Engineer: The target is the bacterial bleomycin resistance protein: MSKLVAARQVLAVKDLAVSVAFYRDGLGFSIDFASEDWCFLSRDGVQLMLGHCPNALPAAQIGDHAYFAYIEVEAVDDLHAELCARGLAALPPPEDKPWGMREFMLSTPDGHRIVFGQETDAA

The starting nanobody, numbered sequentially along the chain, is: EVQLVESGGGLVQPGGSLRLSCAASGFTLDNDSFIGWVRRAPGKGEELVAYIIGPNYFTWYADSVKGRFTISADISKNTAYLQMNSLRVEDTAVYYCARLTLDLDVKVFFDYWGQGTLVTVSS

Predicted starting complex, target first:
């Protein structure tokens, strides 16, 4: 009997070195595997596979809702402060949204948009 | 051809400031450029001081300079900068601008180097 075990995000990146530096140093991911054309990274339960695709269309050109992920987090304000301290400048602060989440968004050098969100306390 | 030209070095007293410039030619700085500054003090090895991914994505600093140095890039001038404040005698070194990449061990290394500019911090 077969079953689905896990999902991993596979992202096309123009410059593997730029993207690996951004996720590792900027977003605190650890490198699990690296080769000339691939780098696999993880942080907690979030796993990424970055594939070197210098000729792929930029993510921003694919259309509306071309963001990469909505990542649920614990303590979203602490994460935002951490990322600012790591060197991500000009990150908008987390905001409460009408759909019951407190979230902030960033864009990567590859044009992927990532939202980090935490359920509000129902205040 | 790819060229990087450093300028702005000189003699300064402890506590003083200098701004280094790195003019690029043969390639265009853009929103995902991966540029850094490396220094080599007399009798010592190379130290990666700071790097930037694009003008607005991510900046990284070595602990030895964090809080005192600021890296930036101006795409319209095709130039990267290192603002060095609160200079100390131990900051004395030849400073090199470089395009960065990663090797298979996922270490930052330098694809292209400038000629270097000497910074001397002395009373």
């Amino acid at each position: 009997m077969s079953k689905l075990v896990a999902a991993r995000q596979v992202l096309a990146v123009k410059d593997l070195a730029v993207s690996v530096a951004f996720y590792r140093d900027g977003l605190g991911f650890s490198i699990d595997f690296a080769s000339e054309d691939w780098c696999f990274l993880s942080r907690d339960g979030v796993q990424l596979m970055l594939g070197h695709c210098p000729n792929a269309l930029p993510a921003a050109q694919i259309g509306d809702h071309a963001y990469f992920a909505y990542i649920e987090v614990e303590a979203v304000d602490d994460l935002h402060a951490e990322l600012c301290a790591r060197g991500l400048a000009a990150l908008p602060p987390p905001e409460d949204k009408p759909w019951g989440m407190r979230e902030f968004m960033l864009s990567t050098p590859d044009g992927h948009r990532i939202v980090f969100g935490q359920e509000t306390d129902a205040a | 051809e790819v060229q990087l030209v450093e300028s702005g070095g000189g003699l300064v007293q402890p506590g003083g400031s200098l701004r280094l410039s790195c003019a690029a030619s043969g390639f265009t700085l853009d929103n995902d450029s991966f540029i850094g500054w490396v220094r080599r003090a007399p009798g010592k090895g190379e130290e990666l001081v700071a790097y930037i991914i694009g003008p607005n994505y991510f900046t990284w600093y070595a602990d030895s300079v964090k809080g005192r140095f600021t890296i930036s890039a101006d795409i319209s001038k095709n130039t990267a900068y290192l603002q060095m404040n609160s200079l100390r005698v131990e900051d004395t070194a030849v400073y090199y601008c470089a395009r960065l990449t990663l090797d298979l061990d996922v270490k930052v290394f330098f694809d292209y180097w400038g000629q270097g500019t000497l910074v001397t911090v002395s009373s």

Analyst: Every structure and binding effect here is a computer prediction, not a measurement.

Engineer: What does Tyr51→Phe + Tyr57→Val do in the binder's CDR2?

Analyst: It underperforms the starting design badly in silico, with no reliable binding pose. Phenylalanine lacks the hydroxyl that lets Tyr51 hydrogen-bond to the target's Asp25, and valine is much smaller than the ring lying against target Thr108 and Pro109. Either loss could matter. The start remains the template, the best design so far.

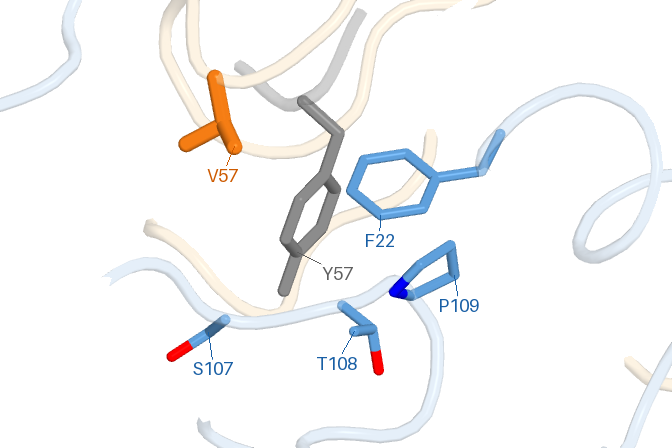
Tyr57→Val near target Thr108 and Pro109, with the old side chain gray, the new one orange and target residues blue. Throughout, dashed lines are the polar contacts of just the one model drawn; the description keeps to bonds found in a majority of the models.

Engineer: And Leu104→Asp + Val106→Ile, in CDR3?

Analyst: That roughly matches the template, which stays. Asp104 gives up leucine's contact with target Ser35. Ile106 keeps the backbone hydrogen bond to target Arg24 and the contact with Ile31, and also reaches Ala34. The effects may be minor, or may cancel.

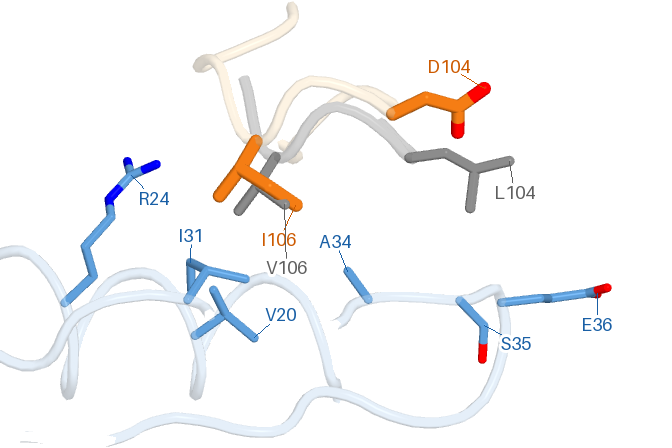
Leu104→Asp + Val106→Ile near target Arg24, Ile31, Ala34 and Ser35.

Engineer: How about Asp32→Asn + Phe109→Val?

Analyst: This pair outperforms the template in silico and replaces it. In CDR1, residue 32 trades a salt bridge with target Lys14 for a hydrogen bond to the backbone of target Pro109, which a neutral amide can donate. Binder residue 109, in CDR3, makes no lasting contact either way, and Tyr51 loses touch with target Ala21. Neither mutation can be credited alone.

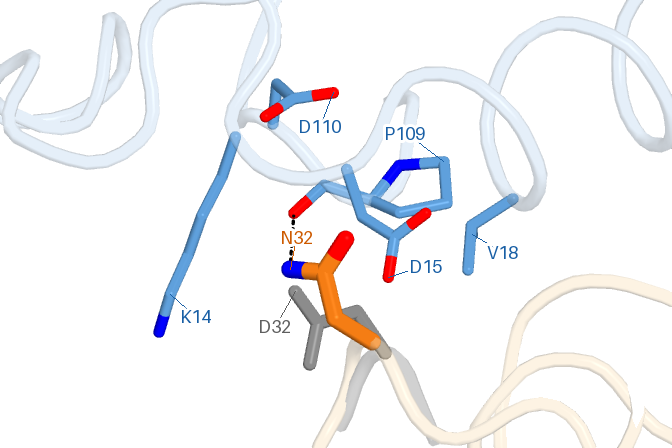
Asp32→Asn near target Lys14 and Pro109.

Engineer: What comes of Phe34→Thr + Ile53→Arg?

Analyst: It underperforms heavily, and no dependable complex is predicted. Phe34 in CDR1 and Ile53 in CDR2 together cover Val18, Ala21 and Phe22 on a target helix. A small polar residue and a charged one probably suit that hydrophobic patch poorly.

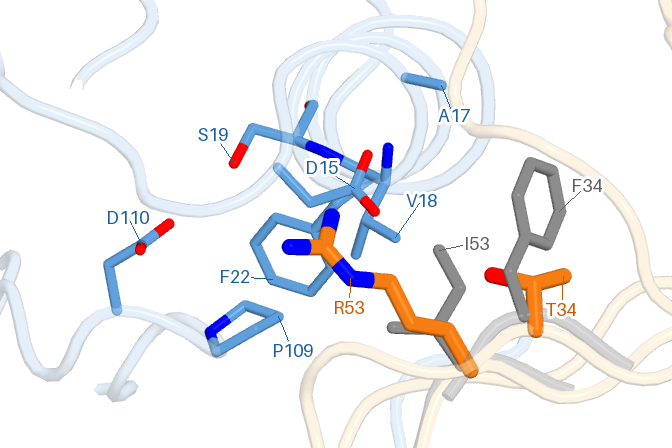
Phe34→Thr + Ile53→Arg laid onto the template's pose, near target Val18 and Phe22.

Engineer: And Phe58→Asn + Thr59→Val + Val106→Leu?

Analyst: The template far outperforms this variant, whose placement is uncertain. In CDR2, Phe58 nestles among target Phe22, Asp25, Gly26, Arg86, Gly87 and Leu88, a space asparagine would struggle to fill. Thr59 and Val106 hydrogen-bond through their backbones, to target Gly87 and Arg24, so the missing ring is the likeliest cause.

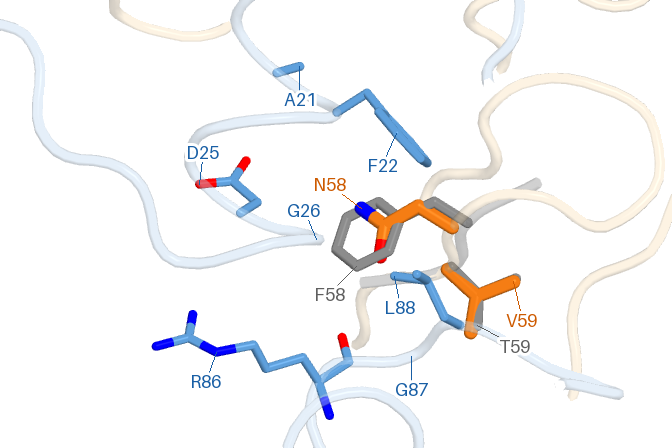
Phe58→Asn + Thr59→Val near target Phe22, Asp25, Gly87 and Leu88.

Engineer: What about Tyr51→Leu + Tyr57→Gln + Phe58→Leu?

Analyst: In silico it underperforms by a wide margin, without a convincing pose. CDR2 loses three aromatic rings, including the hydroxyl that bonds to target Asp25 and two side chains touching target Phe22. Their separate costs are unknown.

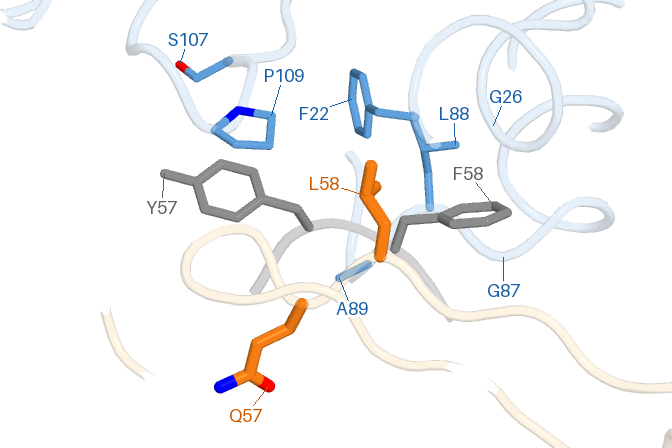
Tyr57→Gln + Phe58→Leu laid onto the template's pose, near target Phe22, Leu88 and Pro109.

Engineer: How does Asn32→Trp + Ile53→Met + Val106→Gln fare?

Analyst: It also underperforms severely, and its contacts cannot be trusted. Tryptophan may crowd the spot where Asn32 bonds to target Pro109. Methionine puts a flexible chain by target Ala21 and Phe22, and glutamine brings polarity to target Ile31.

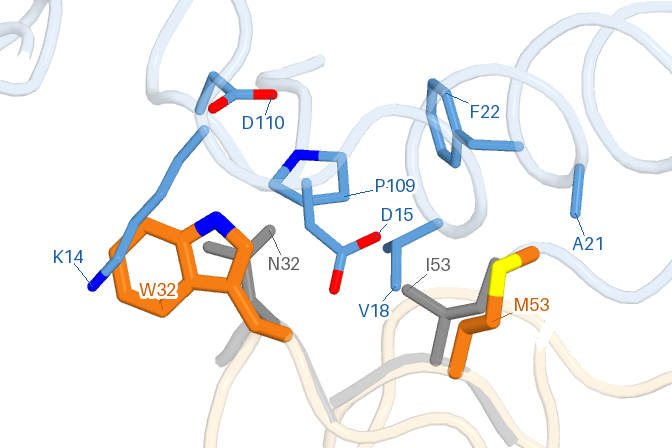
Asn32→Trp + Ile53→Met near target Lys14, Phe22 and Pro109.

Engineer: And Ile53→Leu + Thr101→Met?

Analyst: This one greatly underperforms, with no settled pose. Leucine branches differently from isoleucine and may fit target Ala21 and Phe22 less well. Alternatively, methionine may be too long where Thr101, in CDR3, only grazes target Ala17.

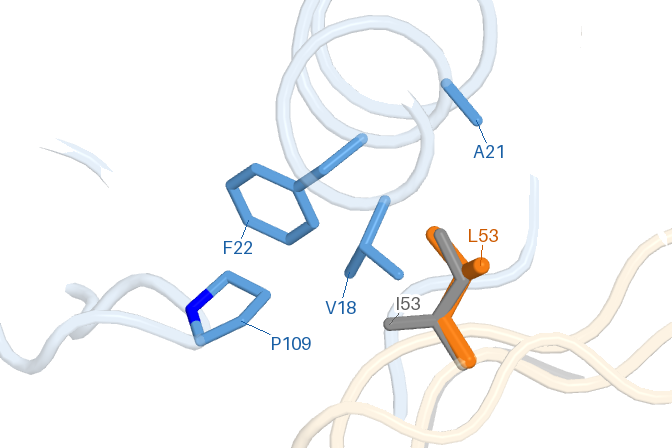
Ile53→Leu near target Val18, Ala21, Phe22 and Pro109.

Engineer: What happens with Ile52→Leu + Val106→Phe?

Analyst: It outperforms the template in silico, and both mutations carry forward. Phe106 keeps the contacts with target Arg24 and Ile31 and extends to Ala34. Residue 52, in CDR2, has no stable contact before or after, and Tyr57 loses a backbone hydrogen bond to target Ala89. Ile106 also reached Ala34 in a trial without a gain, so the contacts don't fully explain this.

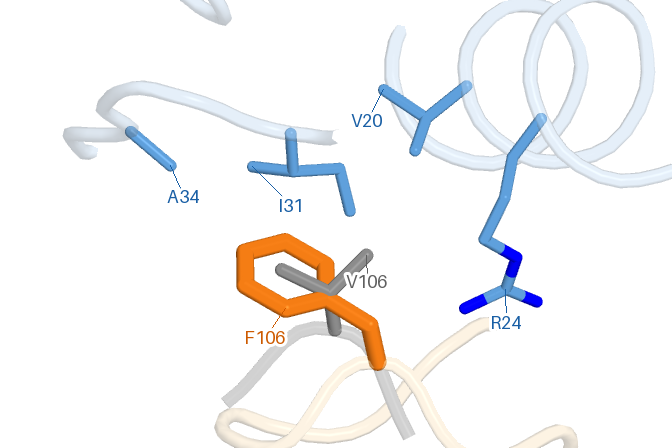
Val106→Phe near target Arg24, Ile31 and Ala34.

Engineer: And Asn31→Ser + Phe58→Asn?

Analyst: That underperforms sharply, leaving no credible pose. Asn31, in CDR1, merely brushes target Pro109, so suspicion again falls on replacing Phe58's broad ring with a small amide.

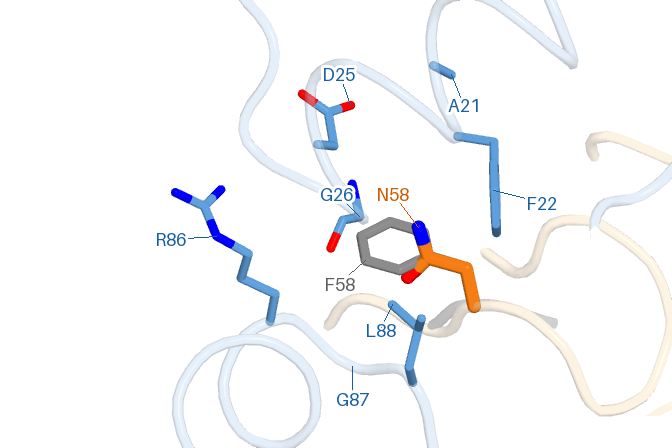
Phe58→Asn near target Phe22, Gly26, Arg86 and Leu88.

Engineer: What of Tyr57→Ile + Phe106→Val + Phe110→Ala?

Analyst: Together they outperform in silico and give the new template. Ile57 drops the ring's contacts with target Ser107 and Thr108, keeps Phe22 and Pro109, and regains the backbone bond to Ala89. Perhaps a compact side chain lets the backbones meet. Residue 106 returns to valine, releasing target Ala34, while binder residue 110, in CDR3, has no persistent contact in either form. Their contributions can't be separated.

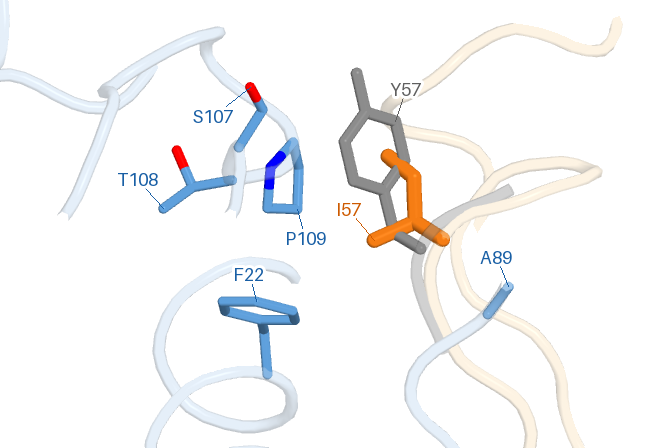
Tyr57→Ile near target Phe22, Ala89 and Pro109.

Engineer: How does Ile57→Leu + Phe58→Ser compare?

Analyst: It underperforms by a long way. Leu57 retains target Ala89 and Pro109 but loses Phe22, and Ser58 touches only Phe22 out of the ring's whole pocket. Ile53 also loses contact with target Pro109. This thinner packing probably explains the drop.

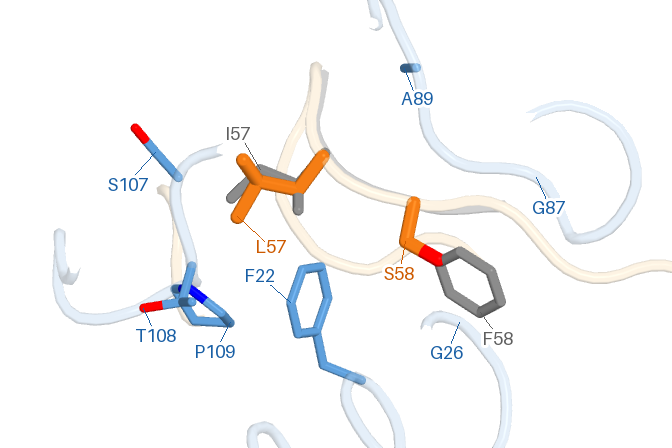
Ile57→Leu + Phe58→Ser near target Phe22, Gly87, Ala89 and Pro109.

Engineer: And Asn32→Tyr + Tyr51→Leu?

Analyst: The template strongly outperforms it in silico. Tyr32 swaps the hydrogen bond to target Pro109 for one to Asp110, while Leu51 loses the bond to target Asp25 with nothing in return. Ile53 and Phe58 also lose target Pro109 and Arg86, respectively. The missing hydroxyl at 51 is a plausible cause.

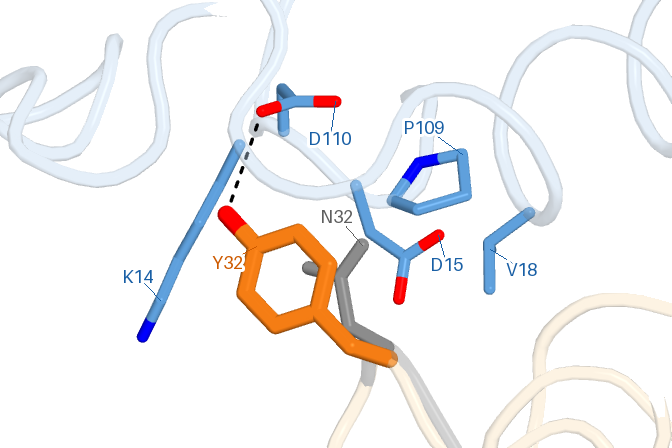
Asn32→Tyr near target Lys14, Pro109 and Asp110.

Engineer: What does Asn32→Arg + Ile53→Met do?

Analyst: It underperforms steeply. Arg32 loses the hydrogen bond to target Pro109 and sets a positive charge beside target Lys14, which likely repels it. Met53 still covers the target helix but no longer meets Pro109.

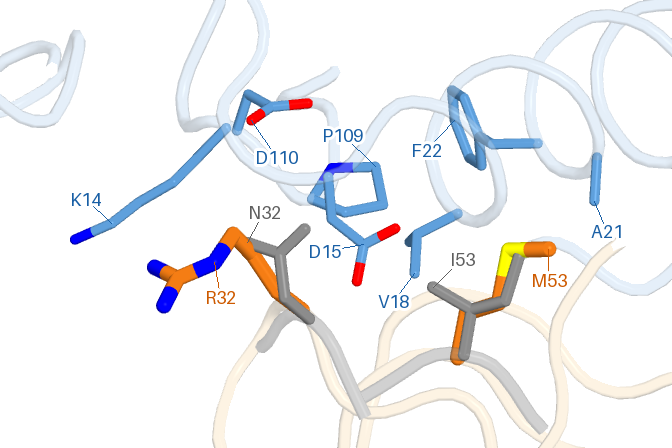
Asn32→Arg + Ile53→Met near target Lys14, Val18, Phe22 and Pro109.

Engineer: And Asn31→Tyr + Ile57→Phe + Phe58→Trp?

Analyst: In silico this underperforms drastically, with no trustworthy pose. All three side chains grow. Tryptophan may overfill Phe58's site by target Gly26 and Gly87. Earlier templates had a ring at 57, so bulk there is a less persuasive explanation.

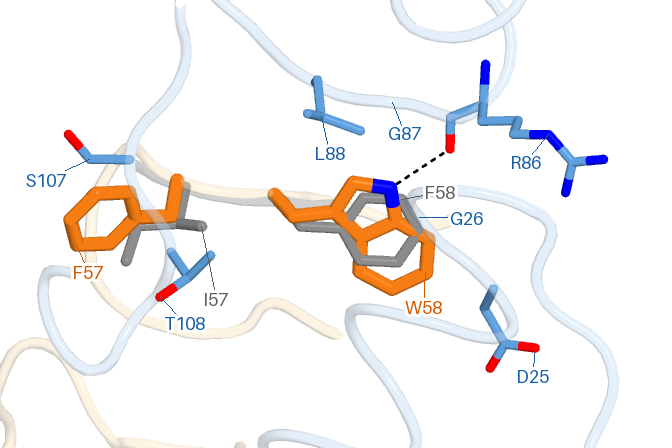
Ile57→Phe + Phe58→Trp near target Gly26, Gly87, Leu88 and Thr108.

Engineer: Which design is best overall?

Analyst: The template carrying Asp32→Asn + Ile52→Leu + Tyr57→Ile + Phe109→Val + Phe110→Ala far outperforms the start in silico, with a confidently predicted interface. Its sequence is: EVQLVESGGGLVQPGGSLRLSCAASGFTLDNNSFIGWVRRAPGKGEELVAYLIGPNIFTWYADSVKGRFTISADISKNTAYLQMNSLRVEDTAVYYCARLTLDLDVKVVADYWGQGTLVTVSS

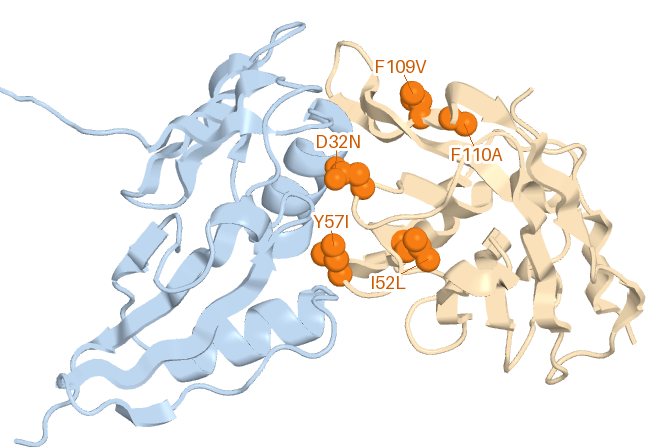
The final complex, with the target pale blue, the binder pale orange and side chains that differ from the start as orange spheres.

Engineer: So what does this target want from a binder?

Analyst: The predictions favor hydrophobic cover for its helix: binder Phe34 and Ile53 over target Val18, Ala21 and Phe22, and binder Leu102 against Ala17 and Val20. CDR2 carries much of the interface. Phe58 fills the pocket between target Phe22 and Leu88, Tyr51 and Trp60 engage target Asp25, and the backbones of Ile57 and Thr59 pair with target Ala89 and Gly87. At the edges, they favor a small neutral hydrogen-bond donor at binder position 32 and a hydrophobic residue at 106, where several sizes fit.

The warnings are inferred from combined mutations: avoid shrinking or enlarging Phe58, removing Tyr51's hydroxyl, reshaping or charging Ile53, and placing bulk or positive charge beside target Lys14.